# Tuning a minibinder against an N-acetyltransferase

The starting design is a 69-residue minibinder that lays two helices across the strands and neighbouring loops of an N-acetyltransferase from Microbacteriaceae.

Starting design: SVADYRNLSPADRAESRREHLGWLYDFLERRGFRGDLGSLSARDRRTVESFLREHPDVRREFEAALRRQ

Target: MRKQEPVADDADQTTSVTRNDDESRYEIWVGGTLAGFVAFRQKPGRLSFTHTLIEPEFEGLGLGSVLVRSALDDVVASGDTIVPYCTFVQSWLKRHPEFEGTVDWKPVQQ

Predicted starting complex, target first:
Amino acid sequence: MRKQEPVADDADQTTSVTRNDDESRYEIWVGGTLAGFVAFRQKPGRLSFTHTLIEPEFEGLGLGSVLVRSALDDVVASGDTIVPYCTFVQSWLKRHPEFEGTVDWKPVQQ
Amino acid sequence: SVADYRNLSPADRAESRREHLGWLYDFLERRGFRGDLGSLSARDRRTVESFLREHPDVRREFEAALRRQ
Repeated sequence: MRKQEPVADDADQTTSVTRNDDESRYEIWVGGTLAGFVAFRQKPGRLSFTHTLIEPEFEGLGLGSVLVRSALDDVVASGDTIVPYCTFVQSWLKRHPEFEGTVDWKPVQQ
Repeated sequence: SVADYRNLSPADRAESRREHLGWLYDFLERRGFRGDLGSLSARDRRTVESFLREHPDVRREFEAALRRQ
């Protein structure tokens, strides 16, 4: 479910990524504030990424890449095939050819 | 982008559209949506509008479905 740890003072903000199955998304949190997410649809053995959003106040900080890397690592651990419908995830994968998860590009690269 | 979409077969474009609509309907259902985007929180409205801006074919289908309600 959601994982959130407040830090000791307001000068220290932690960044964490959690999987929220109730919302079918991976969420990135900064200092207790939801900064963005990458949404998915789960099917047996397959996980489709459909939408990535970073709130405007958090854009330009590299948080989308942190979020997607964490989400993709988690999906690899579960053994699911990734179907990257959203363009942010597609771009991340193209920039990281070393990624070793199973990716079905059929609906993206025909 | 439009270029990437144009490289898909008709069947693959339909599959992609179904997955995007599925996500949107799941998102809206969890929030008790009954056809009025004005009933959503400001954050959720921004999420829906961001999504629809990226997927004009999904927007057209979604809006047509709302008119049939």

On helix 1, the binder's E19 and D26 meet basic target residues, H20 and W23 rest on the strands, and R30 and R31 reach the target's acidic D22–E23 loop. On helix 2, R43 and R46 pair with target E55, while T47 and F51 lie against target F37 and H51, respectively.

All structures and interface effects described here are computed predictions, not measurements. Each step makes one or two substitutions in the template, the best design so far, and they carry forward only if the variant scores above it.

## Helix 1 and the N-terminal loop

Problem 1. What do E19Q and G22E, both in helix 1, do to the starting design?

Solution. Predicted affinity decreases sharply. Binder E19 forms salt bridges with target R41 and K43, hydrogen bonds to target S48 and leans on target Y85, whereas G22 only grazes R41. The variant cannot be placed reliably on the target. Glutamine lacks the charge those bridges need, a plausible cause, though G22E may contribute.

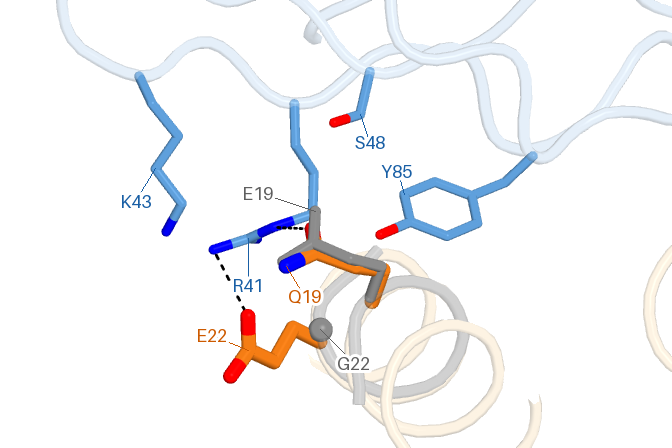
E19Q and G22E, with old side chains in gray, new ones in orange, and target R41, K43, S48 and Y85 in blue. Throughout, dashed lines are the polar contacts of just the one model drawn; only those that persist from model to model count as bonds in the text.

Problem 2. How does the design respond to N7Q in the N-terminal loop with F27E in helix 1?

Solution. The predicted effect is negative. Neither position holds a steady target contact before or after. Elsewhere, binder W23 gains contact with target H51, and binder E15 loses its hydrogen bond to target Y85. F27 may support the binder's own fold, a job poorly suited to a charged side chain, but neither substitution is isolated.

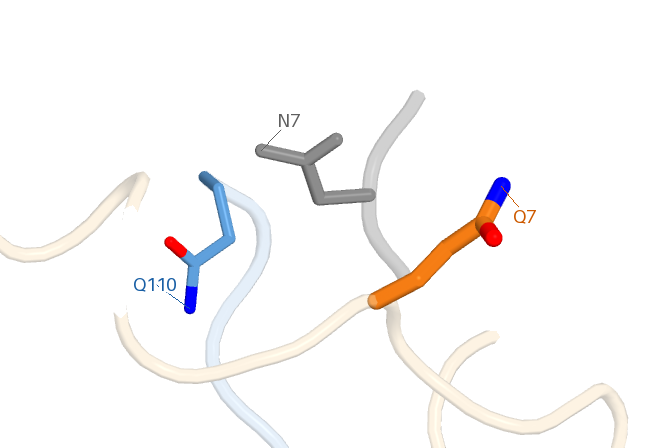
N7Q, shown with target Q110.

Problem 3. What follows from L8F in the loop and E19K in helix 1?

Solution. The modelled interaction gets much weaker. In the template, L8 touches target V108 and E19 bridges target R41 and K43; the variant has no dependable binding arrangement. Lysine would set a positive charge beside two others, so repulsion is a reasonable inference, with the share of L8F unknown.

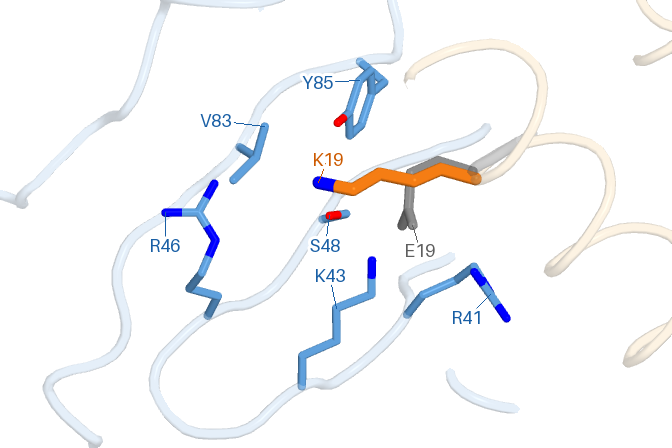
E19K, with the variant laid onto the earlier design's pose, among target R41, K43, R46, S48, V83 and Y85.

Problem 4. Adjacent helix 1 positions receive E15A and S16M. How does this variant compare?

Solution. It scores above the template and replaces it, so both substitutions carry forward. A15 gives up the hydrogen bond to target Y85 and only brushes the ring, while M16 lies against it as serine does. Binder H20 gains a hydrogen bond to the Y85 backbone, binder E54 gains one to target T87, and L8 leaves target V108. Methionine's longer, nonpolar side chain may cover the aromatic ring better, although the credit belongs to the pair.

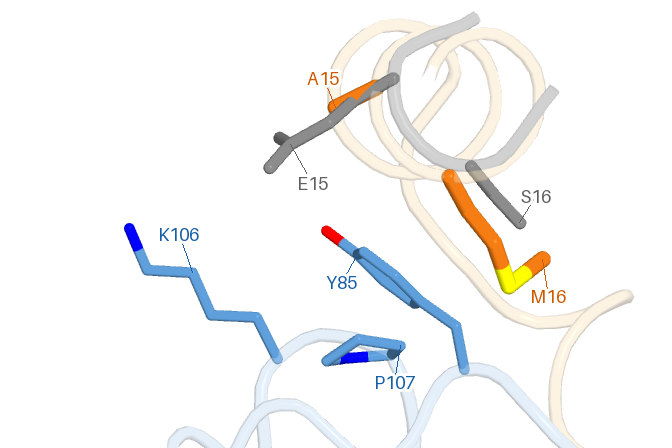
E15A and S16M beside target Y85, K106 and P107.

Problem 5. What happens when V2N, near the N-terminus, accompanies E19Q?

Solution. The pair is predicted to be strongly deleterious. V2 has no lasting target contact, E19 holds its salt bridges in the template, and the variant's placement is uncertain. E19Q gives the same result with a different partner in step 1, which points toward the lost charge.

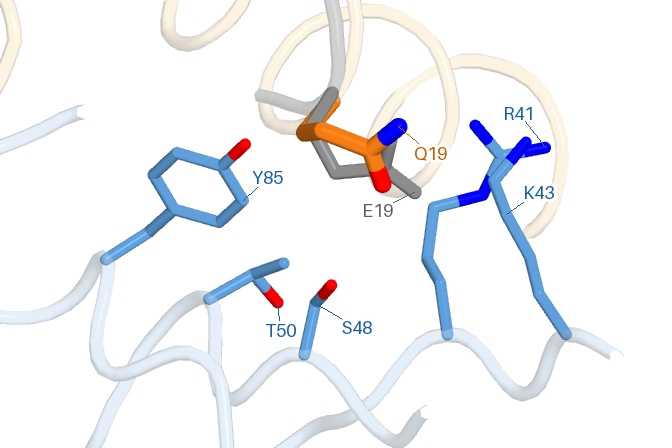
E19Q amid target R41, K43, S48, T50 and Y85.

Problem 6. What is the effect of D4N in the loop with E19P in helix 1?

Solution. There is a large decrease in predicted affinity. D4 has no regular target partner to lose, and no trustworthy complex emerges for the variant. Proline cannot reproduce glutamate's bonds to target R41, K43 and S48. It also lacks a backbone amide hydrogen, so it may distort the helix.

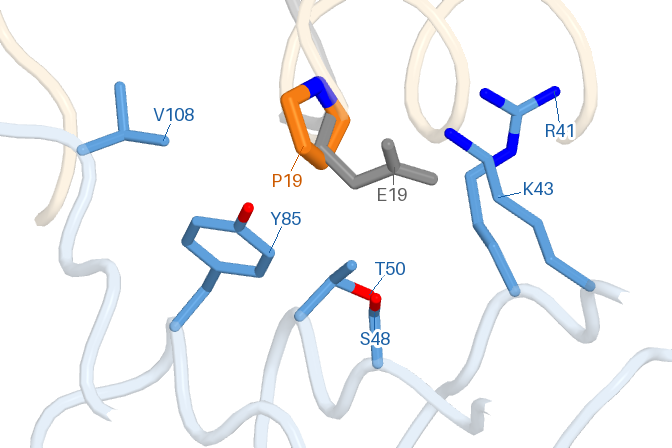
E19P with target R41, K43, S48, T50, Y85 and V108.

## The charged patches and the interface rim

Problem 7. How does the template fare with L8H in the loop and R46E in helix 2?

Solution. The predicted effect is strongly negative. L8 rests against target P107 in this template and binder R46 pairs with target E55, but neither replacement engages the target. Binder E19 and H20 also lose their hydrogen bonds to target S48 and Y85. New contacts, from M16 to target P107 and E54 to target H51, evidently do not compensate. Charge reversal near E55 and the loss of a nonpolar contact could both matter.

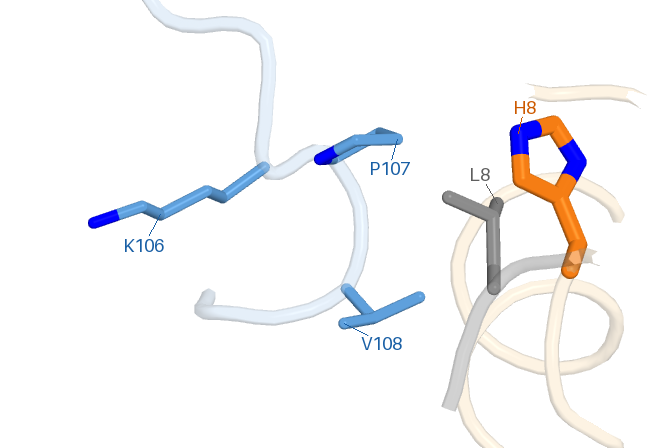
L8H near target K106, P107 and V108.

Problem 8. What does S1H alone do at the binder's N-terminus?

Solution. Predicted affinity decreases. Serine makes no consistent contact, and histidine merely skims target K94. The contacts do not explain this result.

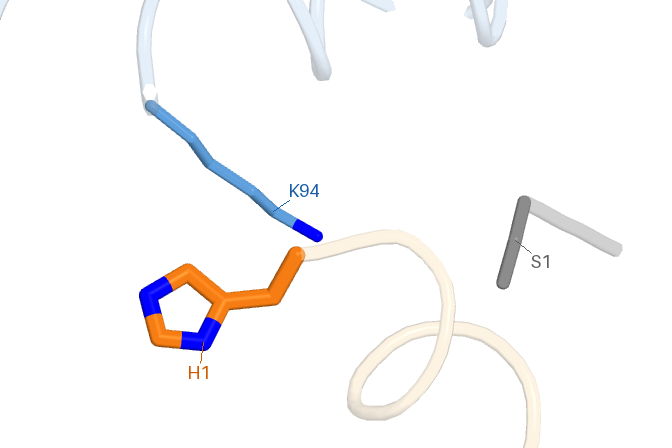
S1H and target K94, with the old binder laid onto the new pose.

Problem 9. What comes of R43A in helix 2?

Solution. It is predicted to be about neutral, and the template stays. Binder R43 forms a salt bridge with target E55 that alanine cannot make. The bridge seems dispensable, perhaps because binder R46 pairs with the same glutamate.

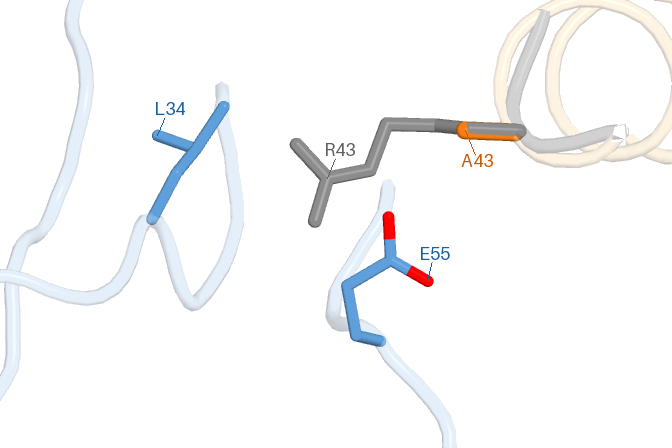
R43A alongside target L34 and E55.

Problem 10. How do R43D and S50V act together in helix 2?

Solution. The modelled interaction gets weaker. D43 loses the bridge to target E55. Binder S50 lightly touches target H51 and L53, whereas V50 settles against L53, and binder E54 loses its hydrogen bond to target T87. Since removing the bridge is tolerated in step 9, the likely costs are a negative charge near E55, the branched valine, or both.

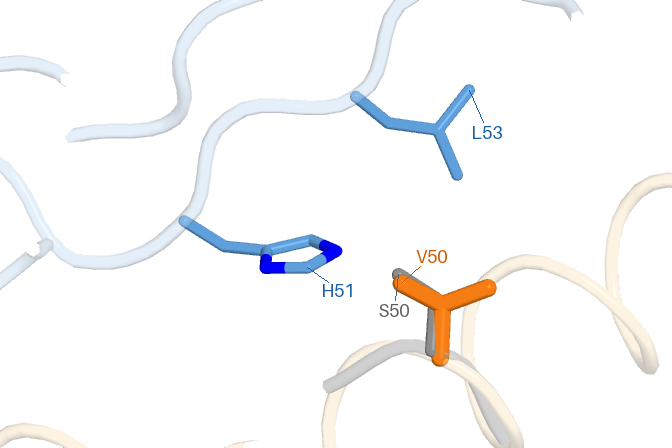
S50V next to target H51 and L53.

Problem 11. What if R30V in helix 1 is combined with R43A?

Solution. The variant scores far below the template. Binder R30 holds target E23 through a salt bridge, close packing and a hydrogen bond to its backbone; the short, nonpolar valine hardly reaches it. A43 again loses target E55. Because R43A alone is about neutral, R30V probably accounts for most of the drop.

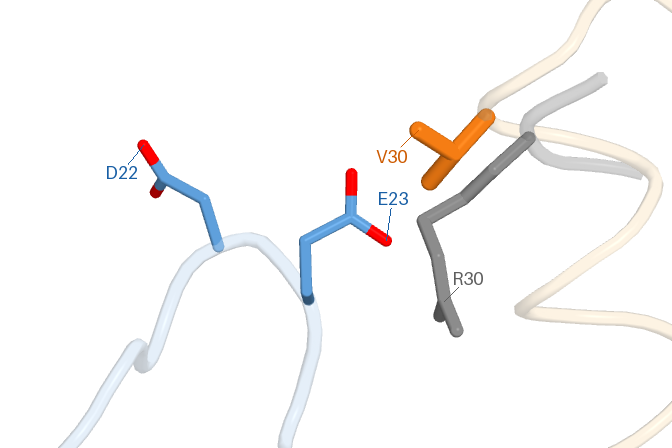
R30V with target D22 and E23.

Problem 12. Helix 1 receives D12Y and E19Y. What is the outcome?

Solution. Predicted affinity decreases steeply. In the template, D12 lies against target K106 and E19 bridges target R41 and K43; the variant's position is unresolved. Two acids near basic residues become bulky, neutral rings, so both lost attraction and crowding are plausible.

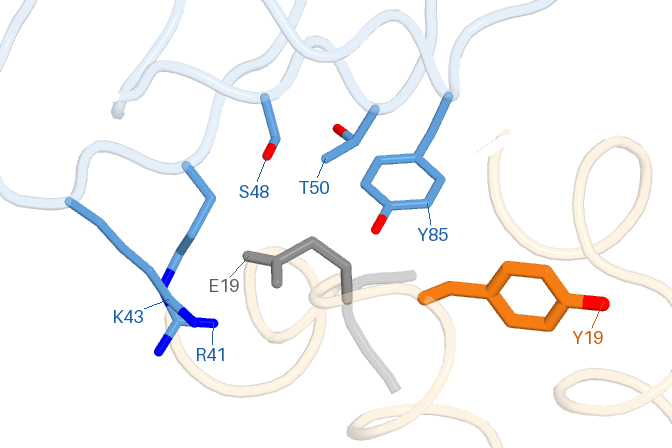
E19Y among target R41, K43, S48, T50 and Y85.

## Where the two helices meet the target's strands

Problem 13. What does S50Y do on its own in helix 2?

Solution. This substitution is predicted to be deleterious. Tyrosine makes fuller contact with target H51 than serine does, and binder T47 gains contact with target L53, but binder E54 loses its hydrogen bond to target T87. The same bond disappears in the S50V variant, suggesting that larger residues here shift helix 2.

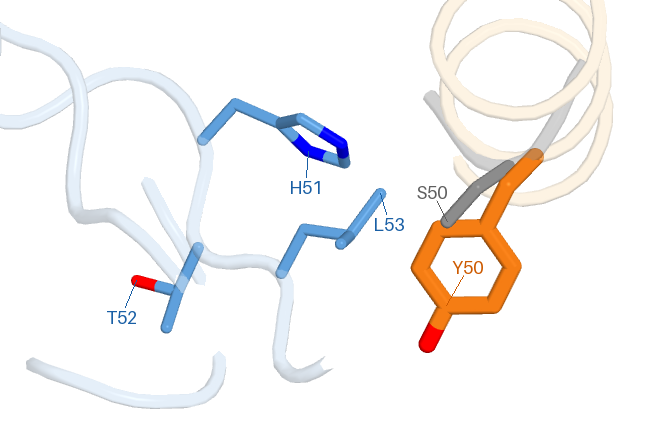
S50Y beside target H51, T52 and L53.

Problem 14. What results when S1H is joined by T47M in helix 2?

Solution. The modelled interaction becomes far weaker. Binder T47 sits against target F37 in the template, and the variant finds no convincing orientation. S1H alone costs less, so T47M probably adds to the damage, perhaps because methionine is too long for the space.

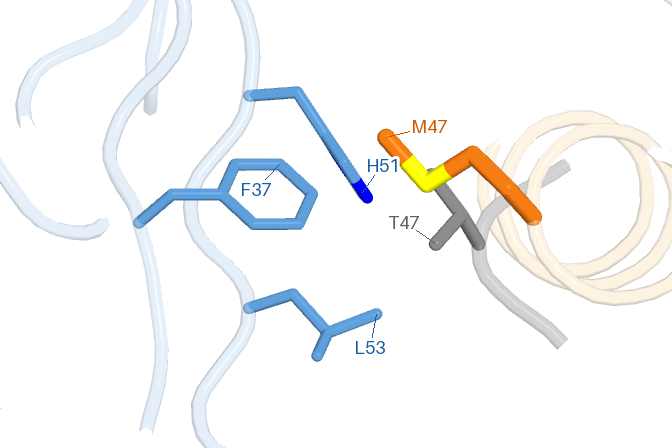
T47M with target F37, H51 and L53.

Problem 15. How do E19K in helix 1 and R46G in helix 2 affect the design?

Solution. Their predicted effect is large and negative. The template's E19 pairs with target R41 and K43, and its R46 with target E55; the variant's complex is too uncertain to read contacts from. Both helices lose a complementary charge, and glycine may also loosen helix 2, so either substitution could be responsible.

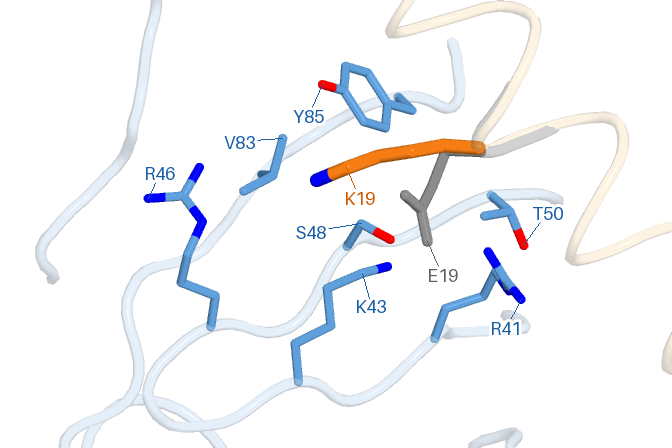
E19K, with the variant superposed on the earlier design's pose, near target R41, K43, R46, S48, T50, V83 and Y85.

Problem 16. What is the consequence of R31K in helix 1?

Solution. Predicted affinity decreases greatly. Lysine keeps the salt bridge to target E23 and no longer shows arginine's close approach to the like-charged target R25. Farther away, binder E19 loses its hydrogen bond to target S48. These changes hardly explain so large an effect, though arginine's reach and broad, flat tip may help position the helix.

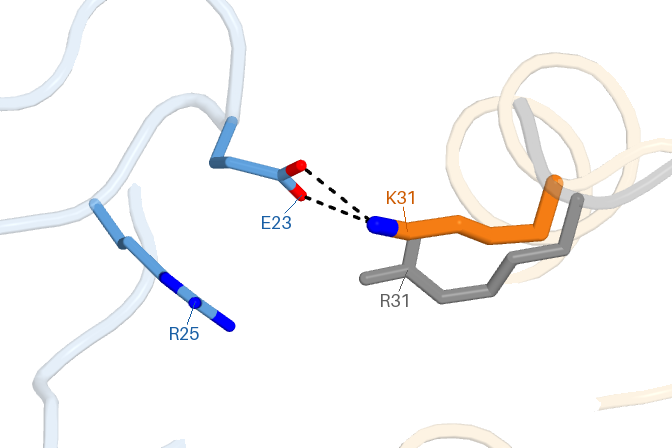
R31K with target E23 and R25.

Problem 17. How does F51L in helix 2 compare with the template?

Solution. The modelled interaction gets stronger, and F51L enters the template. Leucine keeps the contact with target H51 and adds a hydrogen bond to it through its own backbone. Binder H20 switches its hydrogen bond from the backbone of target Y85 to that of target T50. Binder W23 leaves T50 and hydrogen bonds to the backbones of target E23 and S24. The smaller side chain may let both helices settle more snugly.

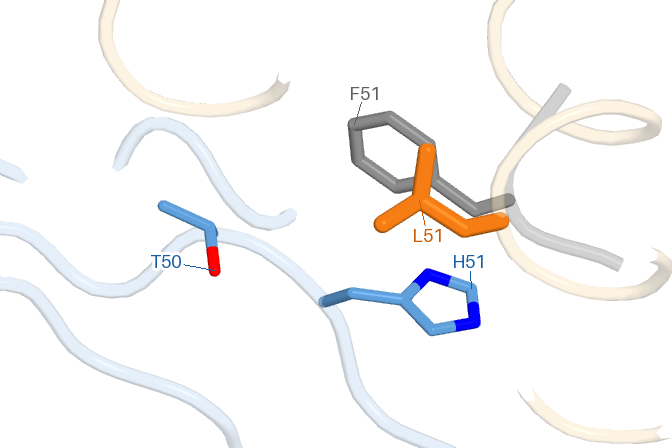
F51L next to target T50 and H51.

Problem 18. What do A15E and H20V do together in helix 1?

Solution. Predicted affinity increases, and both are kept. A15 scarcely reaches target Y85, while the restored glutamate forms a salt bridge with target K106. V20 stays against target T50 but gives up histidine's hydrogen bond there and its contact with Y85. Binder R46 gains contact with target P56, and binder E54 and H55 gain hydrogen bonds to the backbones of target T87 and T50, respectively. The new charge pair and the compact valine may both help, but their shares cannot be separated.

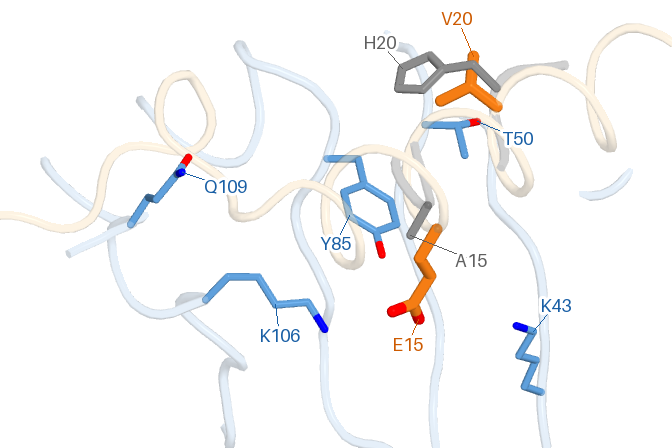
H20V and A15E with target K43, T50, Y85, K106 and Q109.

## The whole interface

The best design comes from step 18. It has a confidently predicted interface and scores far above the start. Its net substitutions are S16M, H20V and F51L, since position 15 returns to glutamate.

Final design: SVADYRNLSPADRAEMRREVLGWLYDFLERRGFRGDLGSLSARDRRTVESLLREHPDVRREFEAALRRQ

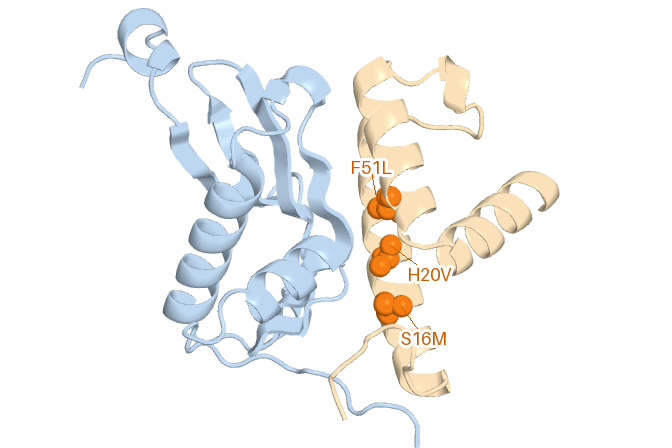
The whole final complex, with the target in pale blue, the binder in pale orange, and side chains that differ from the start as orange spheres.

The predictions favor a binder that matches the target's charged patches. The clearest preference is for glutamate at binder position 19, facing target R41, K43 and S48: every variant replacing it scores far lower, although each carries a second substitution. Arginine is favored at positions 30 and 31, opposite target E23, and even lysine is a poor substitute at 31. Binder R46 appears worth keeping against target E55, whereas binder R43 can become alanine with little predicted change.

Between these patches, the models favor nonpolar side chains that fit without crowding: M16 on target Y85, V20 on target T50 and L51 on target H51, with only the last tested alone. Binder W23 and E54 also make broad contact in the final model, though neither is varied, and E15 reaches target K106.

The predictions argue against like charges facing either patch, larger residues at binder position 50 and probably 47, and possibly a charge in place of F27. Added contact at one position is not enough, since it can come with a lost hydrogen bond elsewhere.